# Fitting a nanobody to an archaeal DUF3303 protein

A lone tryptophan, the only one in the target sequence, lies on a strand of this DUF3303 domain-containing protein from Candidatus Lokiarchaeota. The site around it combines strands, helices and a loop.

Target sequence: MVKIMMVAKFPPHKLNELIKNYMSTDKPAYPDFLKKVEHWAAQVIDDKHKTYAVYECPDDKVLESMAALSKRFIYYASVEGYTFKMELLTEADAAIKYMLEK

Starting nanobody: QVQLQESGGGLVQAGGSLRLSCAASGRISSNGTSGWFRQAPGKEREFVAAVFYAFGATYNADSVKGRFTISRDNAKNTVSLQMNSLKPEDTAVYYCAASDYPPDSATEFDYWGQGTQVTVSS

Backbone model:
């Protein structure tokens, strides 16, 4: 299983508009093999709310999952000032092991 | 395991008010969400309102905006829906729902109540 992290930022006054998109039937659907396993919010005093969502998918579905996530989050980015980025996650132990190899 | 139980449904005249309550047995994450959905006969289940715990934000669907207010009592582990200026088209079974994460789809609510009937007569 592979984990993909979505990090999003948006202006605090746009929260209700974003929630409307969340509950909309028009947003792109996720494929059945893509599952959200974590979702965290940080209140940012300066200028933006920030969210972290972690998704999990099979190893052979990473490209299809990235495409589905991009399509969904581009739909959310119709909210003015909404931005996002996608990060593939490696387990910390696996990353350390790789870094120690020559 | 979280179980949800709605109460407060019933028959009310158009223009009247009703308050629904949803009691949760068990813990919902402090990053969770509670919401209300409704389903009229022959129609698909419709989102009504949500409260997002971490943001302290509430949201109402356009069809009920200005008339319904969702609120949460964290100490009592309950969520309420105050319904004012009721119309016959508000007649439906109302379902309480909750999730341990902020859902970005109705299908991402993990826990559902059995529903309570609200009937608005003209």
């Amino acid at each position: 299983m592979v984990k993909i992290m979505m990090v999003a930022k948006f202006p605090p006054h746009k929260l209700n508009e974003l929630i409307k998109n969340y509950m909309s039937t028009d947003k792109p659907a996720y494929p059945d093999f893509l599952k959200k396993v974590e979702h965290w919010a940080a209140q940012v005093i300066d200028d933006k709310h920030k969210t972290y969502a972690v998704y999990e998918c099979p190893d052979d579905k990473v490209l299809e999952s990235m495409a589905a996530l991009s399509k969904r989050f581009i739909y959310y980015a119709s909210v003015e000032g909404y931005t996002f980025k996608m990060e593939l996650l490696t387990e910390a132990d696996a990353a350390i092991k790789y870094m120690l190899e020559k | 395991q979280v179980q949800l139980q709605e109460s407060g449904g019933g028959l009310v005249q158009a223009g009247g008010s009703l308050r629904l309550s949803c009691a949760a047995s068990g813990r919902i994450s402090s990053n969770g969400t509670s919401g209300w959905f409704r389903q009229a006969p022959g129609k698909e289940r419709e989102f009504v309102a949500a409260v997002f715990y971490a943001f302290g934000a509430t949201y109402n669907a356009d069809s009920v905006k200005g008339r319904f207010t969702i609120s949460r009592d964290n100490a009592k582990n309950t969520v309420s829906l105050q319904m004012n200026s009721l119309k016959p088209e508000d007649t439906a079974v109302y379902y309480c729902a909750a999730s341990d994460y902020p859902p970005d789809s109705a299908t991402e609510f993990d826990y559902w109540g059995q529903g309570t009937q609200v009937t608005v007569s003209s």

None of these binders has been made or assayed, so every structure and binding effect is a prediction. Numbering is sequential along each chain, without an antibody scheme. All mutations are in the nanobody, and each variant is built on and compared with the reference, the best design so far.

## 1. Positions 102 and 105

The starting nanobody has no reliable pose, so its contacts are unknown. What follows from Pro102 to Ile and Ser105 to Asp, both in CDR3?

The variant ranks higher and becomes the reference. Ile102 rests against target His39 and Ala41, and its backbone hydrogen-bonds to target Lys36 and His39. Asp105 forms a salt bridge with target Lys27. Replacing proline frees a backbone NH and aspartate complements lysine, so either could help.

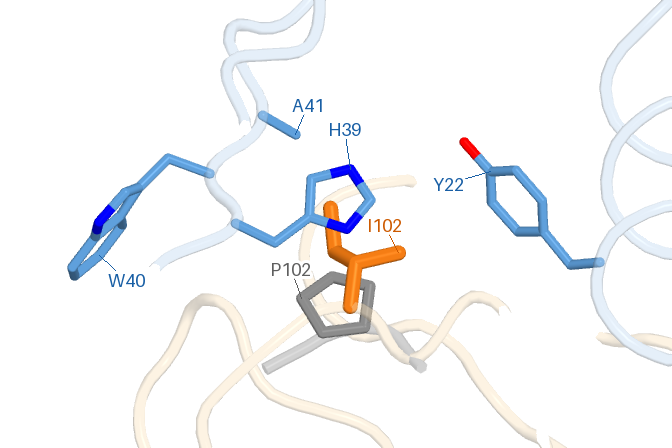
Pro102 to Ile near target Tyr22, His39, Trp40 and Ala41, with the old side chain gray, the new one orange and target residues blue. These views use one predicted model apiece and draw its polar contacts as dashes; the text follows the consensus of the predictions, so the two can differ.

## 2. Positions 52 and 101

Phe52 in CDR2 touches target Ile19, while Tyr101 in CDR3 lies along target Val37 to Trp40, hydrogen-bonding to the Val37 backbone. How do Phe52 to Met and Tyr101 to Arg fare?

The calculation disfavors them. Met52 still reaches target Ile19, but Arg101 finds no lasting partner, and Asn31 in CDR1 loses its hold on the strand. A flexible, charged chain may be a poor substitute for a ring, though Met52 could contribute.

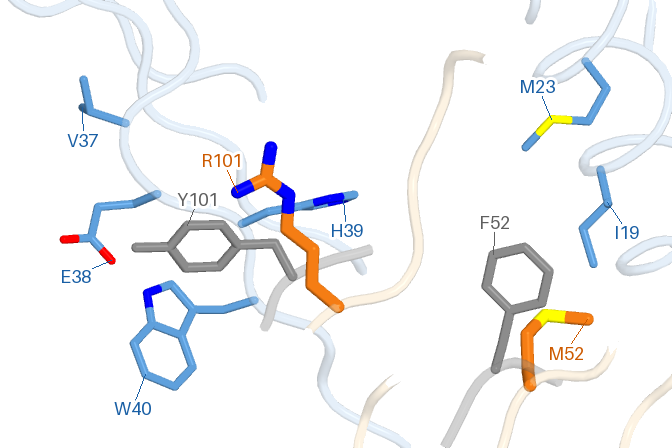
Tyr101 to Arg and Phe52 to Met, with target Ile19 and Val37 to Trp40.

## 3. Positions 58 and 59

In CDR2, Thr58 grazes target Asn16, and Tyr59 leans on target Ile19 and Lys20. What do Thr58 to Asn and Tyr59 to Val do?

The ranking hardly moves, and the reference stays. Asn58 remains peripheral, while Val59 meets target Leu15, Asn16 and Ile19. This helix seems to accept a smaller hydrophobic partner.

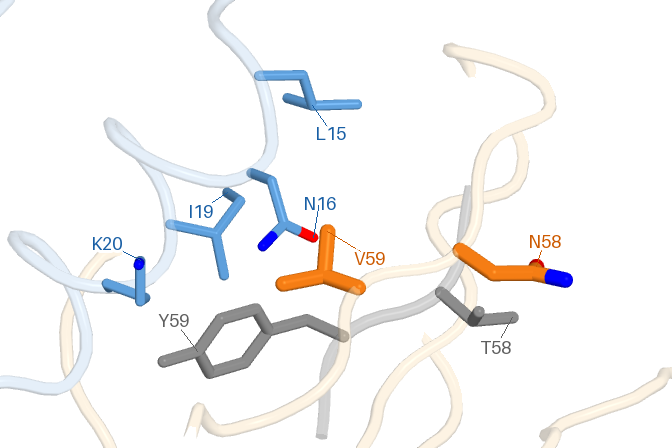
Tyr59 to Val and Thr58 to Asn, with target Leu15, Asn16, Ile19 and Lys20.

## 4. Position 103

Pro103 only brushes target Tyr22, Met23 and Lys36. What is the effect of Pro103 to Met?

It scores level with the reference and is not kept. Met103 makes little contact itself. Elsewhere, Tyr59 gains target Met23 while Asp104 loses its salt bridge to target Arg72, so gains and losses may cancel.

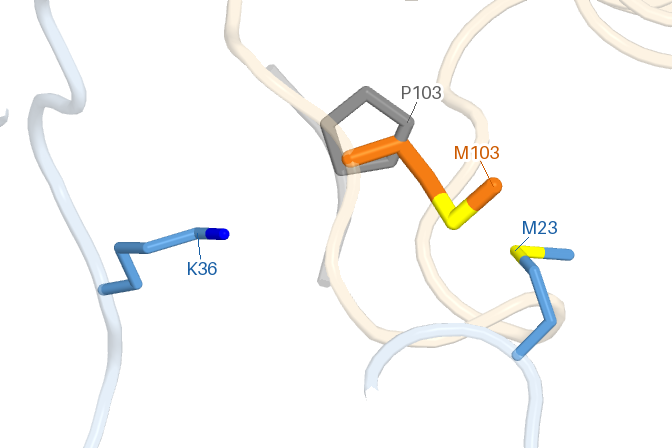
Pro103 to Met, with target Met23 and Lys36.

## 5. Positions 54 and 55

The Ala54 backbone hydrogen-bonds to target Gln43, and Phe55 nestles among target Phe10, Leu15, Ala41, His49 and Thr51. Where do Ala54 to Gln and Phe55 to Val leave the design?

It scores below the reference. Gln54 lacks the hydrogen bond, and Val55 only skims target Leu15 and Gln43. Valine is probably too short for this largely hydrophobic pocket, although the mutations are not separated.

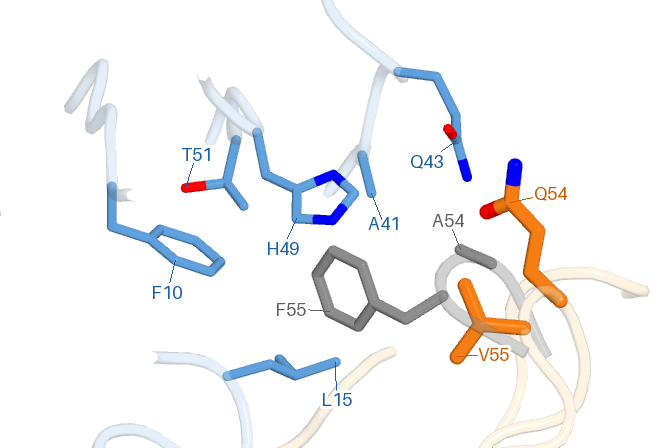
Phe55 to Val and Ala54 to Gln, with target Phe10, Leu15, Ala41, Gln43, His49 and Thr51.

## 6. Position 52

Phe52 sits against target Ile19. How does Phe52 to His compare?

This mutation is expected to reduce affinity. His52 keeps the contact, but Phe55 loses target Phe10, and Asn31 loses target His39 and Trp40. A smaller, polar ring likely suits the nonpolar isoleucine less well.

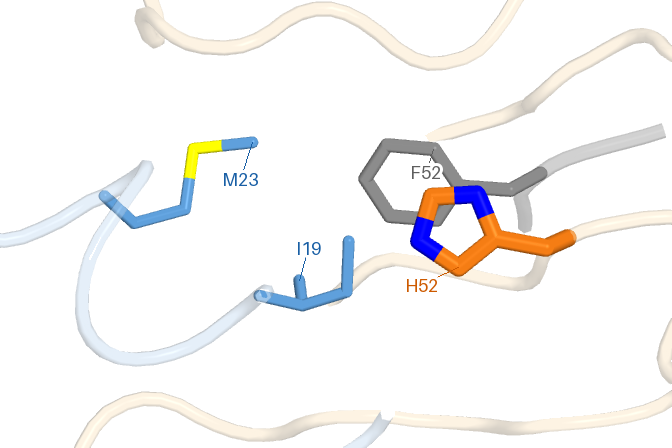
Phe52 to His, with target Ile19 and Met23.

## 7. Positions 59, 102 and 104

Tyr59 touches target Ile19 and Lys20, and Ile102 holds the strand around target His39. Asp104 bridges to target Lys36 and Arg72 and hydrogen-bonds to target Tyr76. What comes of Tyr59 to Arg, Ile102 to Met and Asp104 to Asn?

The variant ranks far lower, with no dependable pose. Removing a paired negative charge and placing arginine near target Lys20 are both plausible causes, and Met102 cannot be excluded.

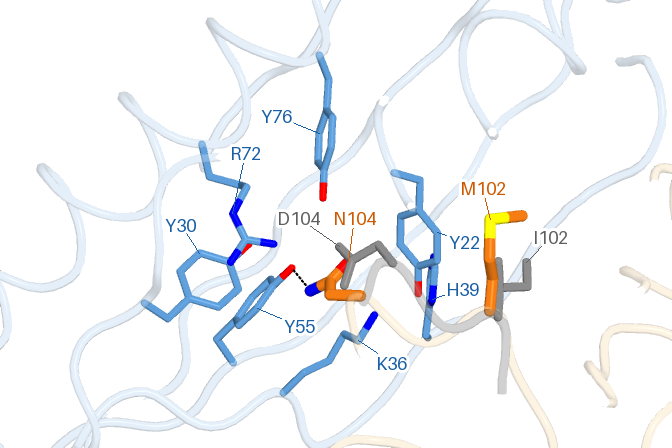
Asp104 to Asn and Ile102 to Met, with target Tyr22, Lys36, His39, Arg72 and Tyr76.

## 8. Positions 55 and 105

Phe55 occupies the pocket by target Leu15, and Asp105 pairs with target Lys27. What happens with Phe55 to Val and Asp105 to Asn?

The pair underperforms in silico, and its placement is uncertain. Lost bulk, lost charge or both may be responsible.

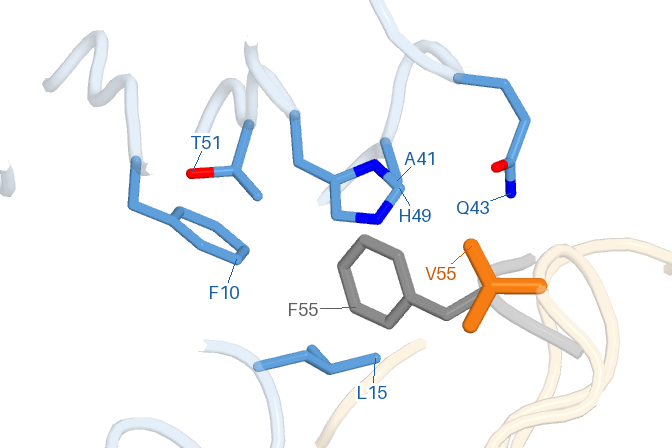
Phe55 to Val, laid onto the earlier design's pose, with target Phe10, Leu15, Ala41, His49 and Thr51.

## 9. Positions 55 and 104

Phe55 faces mostly nonpolar neighbors, whereas Asp104 engages target Lys36 and Arg72. How are Phe55 to Tyr and Asp104 to Phe received?

They are strongly disfavored by the calculation, and no trustworthy pose emerges. Phenylalanine cannot form aspartate's salt bridges and may crowd the site. The added hydroxyl at 55 cannot be judged separately.

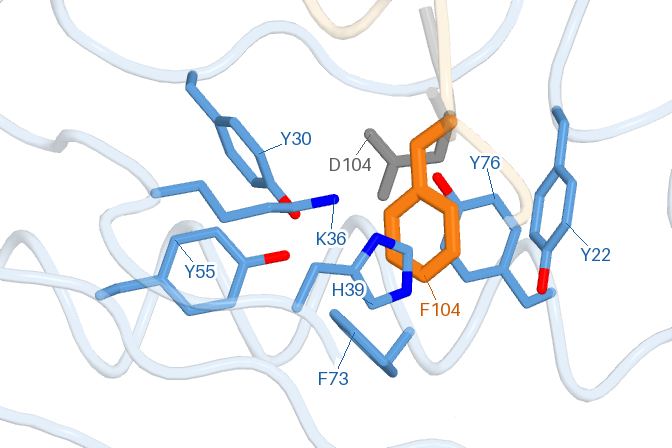
Asp104 to Phe, with target Tyr22, Lys36, His39, Tyr55 and Tyr76.

## 10. Position 103

Pro103 makes only glancing contact with target Tyr22, Met23 and Lys36. What about Pro103 to Val?

The variant scores far above the reference and replaces it. Val103 touches the target just as lightly, but Ile102 gains a backbone-to-backbone hydrogen bond with target His39, Tyr101 reaches target Lys36, and Tyr59 reaches target Met23. Some polar contacts go, including the salt bridge from Asp62 to target Lys20.

Since methionine brought no gain, removing proline is not enough. Valine's branched side chain favors an extended backbone, which may align CDR3 with the target strand.

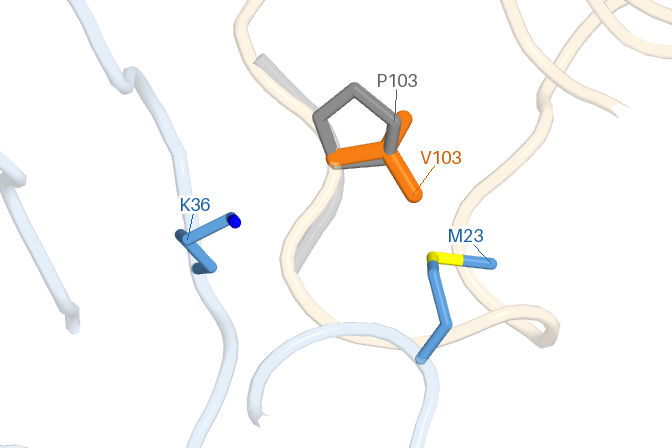
Pro103 to Val, with target Met23 and Lys36.

## 11. Positions 55, 106 and 110

Phe55 sits in its pocket, Ala106 grazes target Met23, and Asp110 has no regular partner. What results from Phe55 to Trp, Ala106 to Pro and Asp110 to Thr?

Together they are expected to enhance affinity, and all are carried into the new reference. Trp55 trades target Phe10 for Ile19 and Tyr22 while keeping its other neighbors. Pro106 settles onto target Met23, and Thr110 stays off the interface. Broader hydrophobic coverage is a likely reason, but no mutation is isolated.

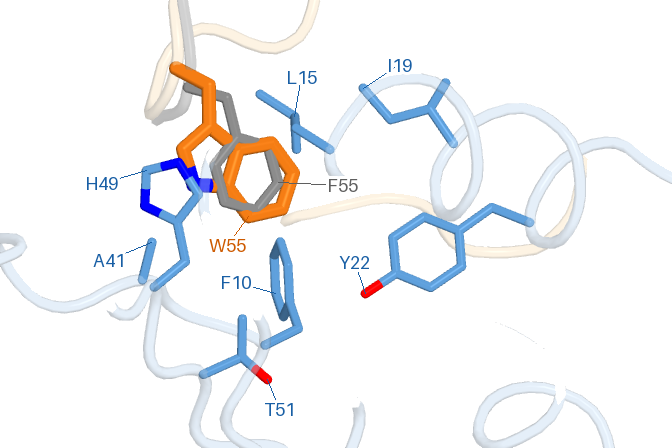
Phe55 to Trp, with target Phe10, Leu15, Ile19, Tyr22, Ala41, His49 and Thr51.

## 12. Positions 99, 101 and 105

Ser99 has no consistent contact, Tyr101 covers target Lys36 to His39, and Asp105 pairs with target Lys27. How do Ser99 to Ala, Tyr101 to Gly and Asp105 to Gly perform?

They score far below the reference. Ala99 stays clear of the target, and both glycines merely brush it. The ring's packing and the salt bridge are gone, and glycine may also loosen the loop.

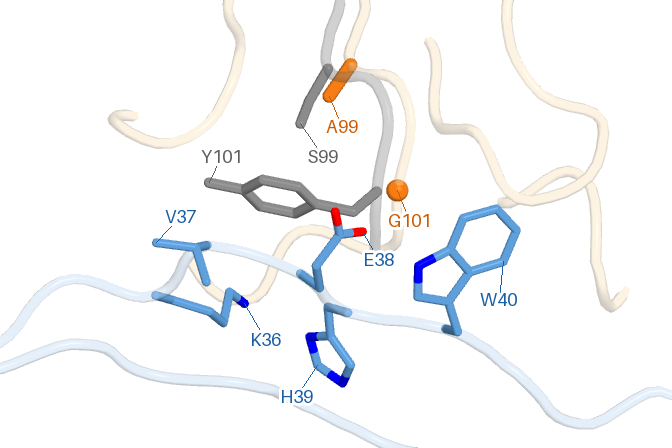
Tyr101 to Gly and Ser99 to Ala, with target Lys36 to Trp40.

## 13. Positions 31, 57 and 108

Asn31 rests on target Trp40 and hydrogen-bonds to the target Ala41 backbone. Ala57 touches target Leu15, and Glu108 bridges to target Lys36. What do Asn31 to Ala, Ala57 to Ile and Glu108 to Trp bring?

The calculation heavily disfavors the combination. Ala31 and Ile57 keep the old packing, and Trp108 lies on target Lys36 and Val37. However, the hydrogen bond and salt bridge vanish, and target Arg72 switches from Asp104 to Asp105. The added bulk apparently fails to replace the polar pairings.

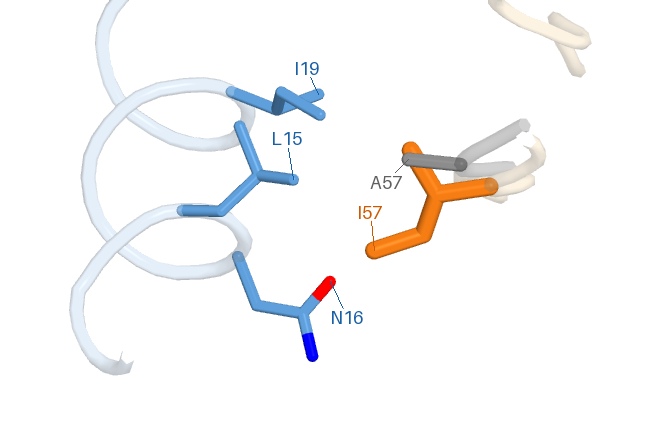
Ala57 to Ile, with target Leu15, Asn16 and Ile19.

## 14. Position 101

Tyr101 stretches across target Lys36 to His39. What does Tyr101 to Phe change?

Predicted affinity is essentially unchanged, so tyrosine stays. Phe101 covers the same residues, suggesting that the hydroxyl is dispensable.

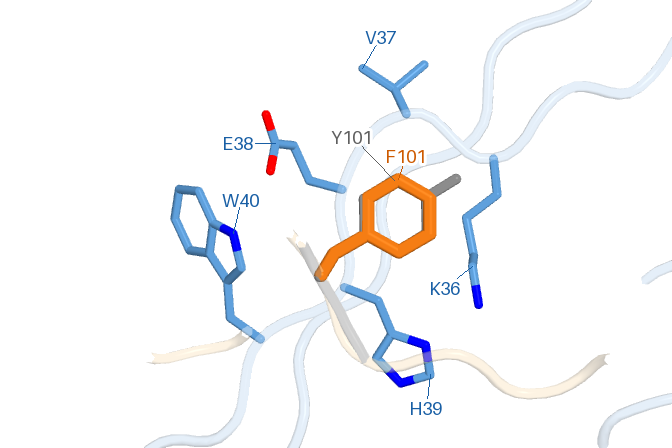
Tyr101 to Phe, with target Lys36 to Trp40.

## 15. Positions 31 and 104

Asn31 contacts target Trp40 and Ala41. Asp104 sits among target Tyr22, His39 and Tyr76, bridging to target Lys36 and Arg72. Where do Asn31 to Arg and Asp104 to Trp rank?

They rank much lower, and the complex cannot be modelled with confidence. As with phenylalanine, a large neutral ring at 104 probably mismatches the charged site, though Arg31 may share the blame.

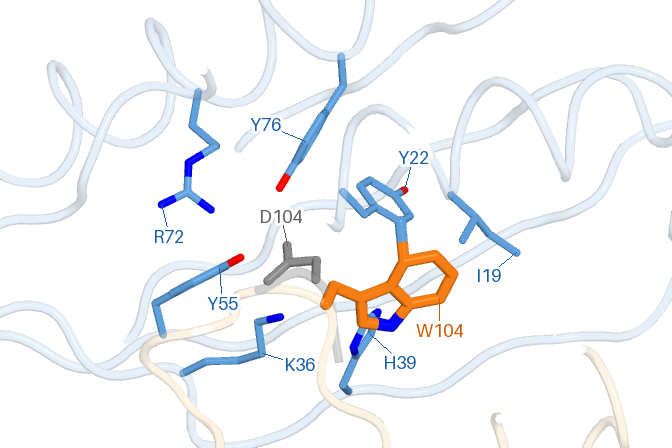
Asp104 to Trp, with target Tyr22, Lys36, His39, Arg72 and Tyr76.

## 16. Position 101

The Tyr101 ring lies over target Lys36 to His39. What is the outcome of Tyr101 to Ala?

Alanine underperforms in silico. It scarcely reaches target His39, and Ile102 loses its backbone-to-backbone bond there. With phenylalanine tolerated, this suggests that the ring both covers the strand and steadies its neighbor.

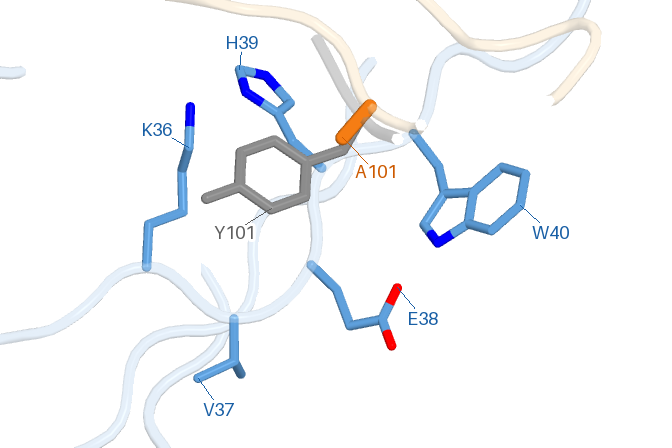
Tyr101 to Ala, with target Lys36 to Trp40.

## 17. Positions 31, 103 and 105

Asn31 holds target Trp40 and Ala41, Val103 skims target Tyr22, Met23 and Lys36, and Asp105 pairs with target Lys27. What follows from Asn31 to Thr, Val103 to Lys and Asp105 to Gly?

A large drop in affinity is expected. Thr31 and Lys103 make only faint contact. Gly105 gains a backbone bond to target Tyr22 but cannot form the salt bridge, and Ile102 loses backbone bonds to target Lys36 and His39. A more positive loop may suit this lysine-rich surface poorly, though the causes are entangled.

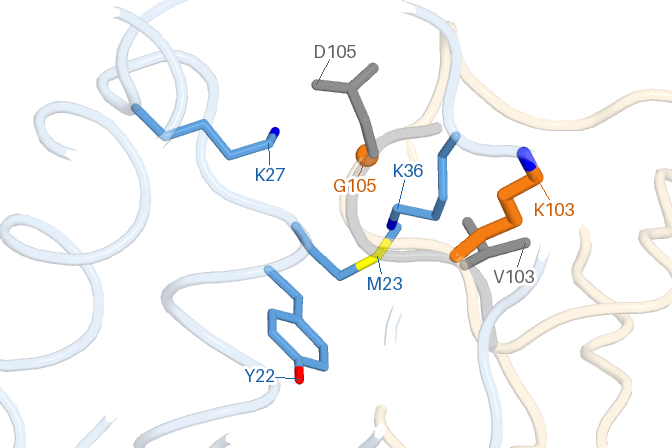
Asp105 to Gly and Val103 to Lys, with target Tyr22, Met23, Lys27 and Lys36.

## 18. Position 104

Asp104 forms salt bridges with target Lys36 and Arg72. How does Asp104 to Asn fare alone?

It ranks lower. Asn104 hydrogen-bonds to target Lys36, Tyr55 and Tyr76, but the salt bridges are absent. Because the side chains are nearly the same shape, the negative charge is probably what matters.

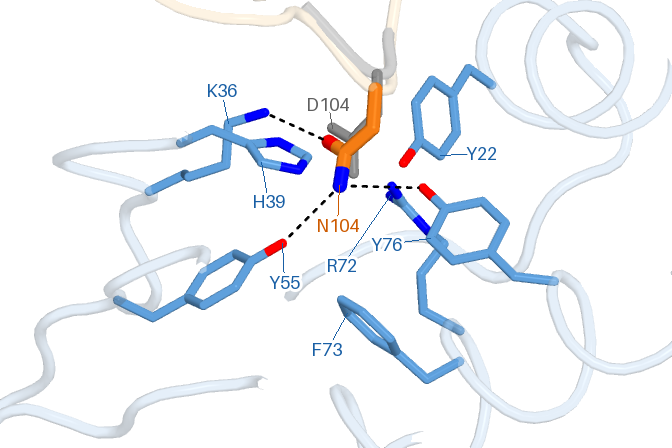
Asp104 to Asn, with target Lys36, Tyr55, Arg72 and Tyr76.

## 19. Position 102

Ile102 fits against target Tyr22, His39, Trp40 and Ala41 while its backbone pairs with the strand. What does Ile102 to Glu do?

Glutamate scores far below isoleucine. It hydrogen-bonds to target Tyr22 and His39, but gives up target Trp40 and Ala41 and the backbone-to-backbone bond. The new bonds likely cannot repay the cost of burying a charge among hydrophobic neighbors.

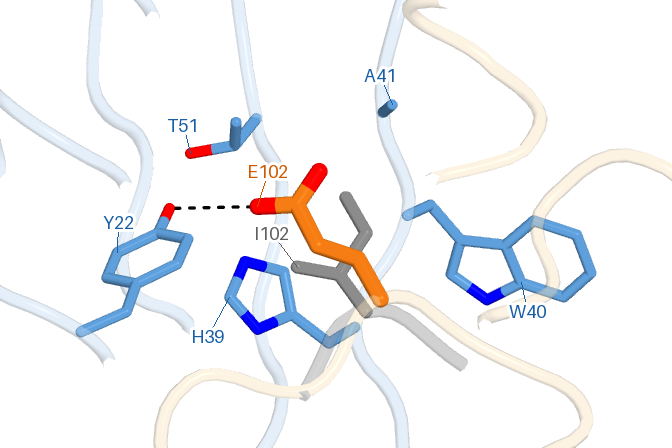
Ile102 to Glu, with target Tyr22, His39, Trp40, Ala41 and Thr51.

## What this target wants

The best design is variant 11, which ranks far higher than the start and has a confidently predicted interface. It carries the new residues Trp55, Ile102, Val103, Asp105, Pro106 and Thr110.

Final nanobody: QVQLQESGGGLVQAGGSLRLSCAASGRISSNGTSGWFRQAPGKEREFVAAVFYAWGATYNADSVKGRFTISRDNAKNTVSLQMNSLKPEDTAVYYCAASDYIVDDPTEFTYWGQGTQVTVSS

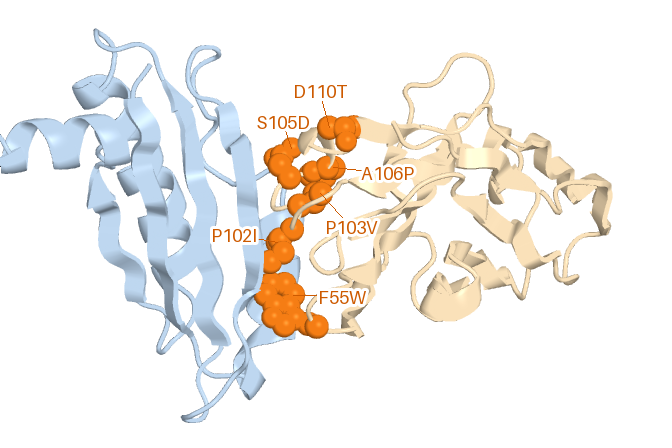
The whole final complex, with the target pale blue, the nanobody pale orange and side chains that differ from the start as orange spheres.

Along the target strand from Lys36 to Ala41, the predictions favor an aromatic ring at nanobody position 101, hydrophobic isoleucine at 102 and valine at 103, which seems to shape the loop. Asn31 adds contact with target Trp40 and Ala41.

For the target's positive charges, they favor acidic partners, most clearly Asp104 against Lys36 and Arg72. Asp105 and Glu108 also form salt bridges, though neither is varied alone.

On the hydrophobic face around target Leu15, Ile19 and Met23, they favor Phe52 and a large aromatic at 55, supported by Phe47, Ala57, Tyr59 and Pro106.

The predictions argue against shrinking 101, charging 102, neutralizing 104 or putting histidine at 52. Variants with valine at 55, a bulky ring at 104 or glycine at 105 also rank lower, although always alongside other mutations.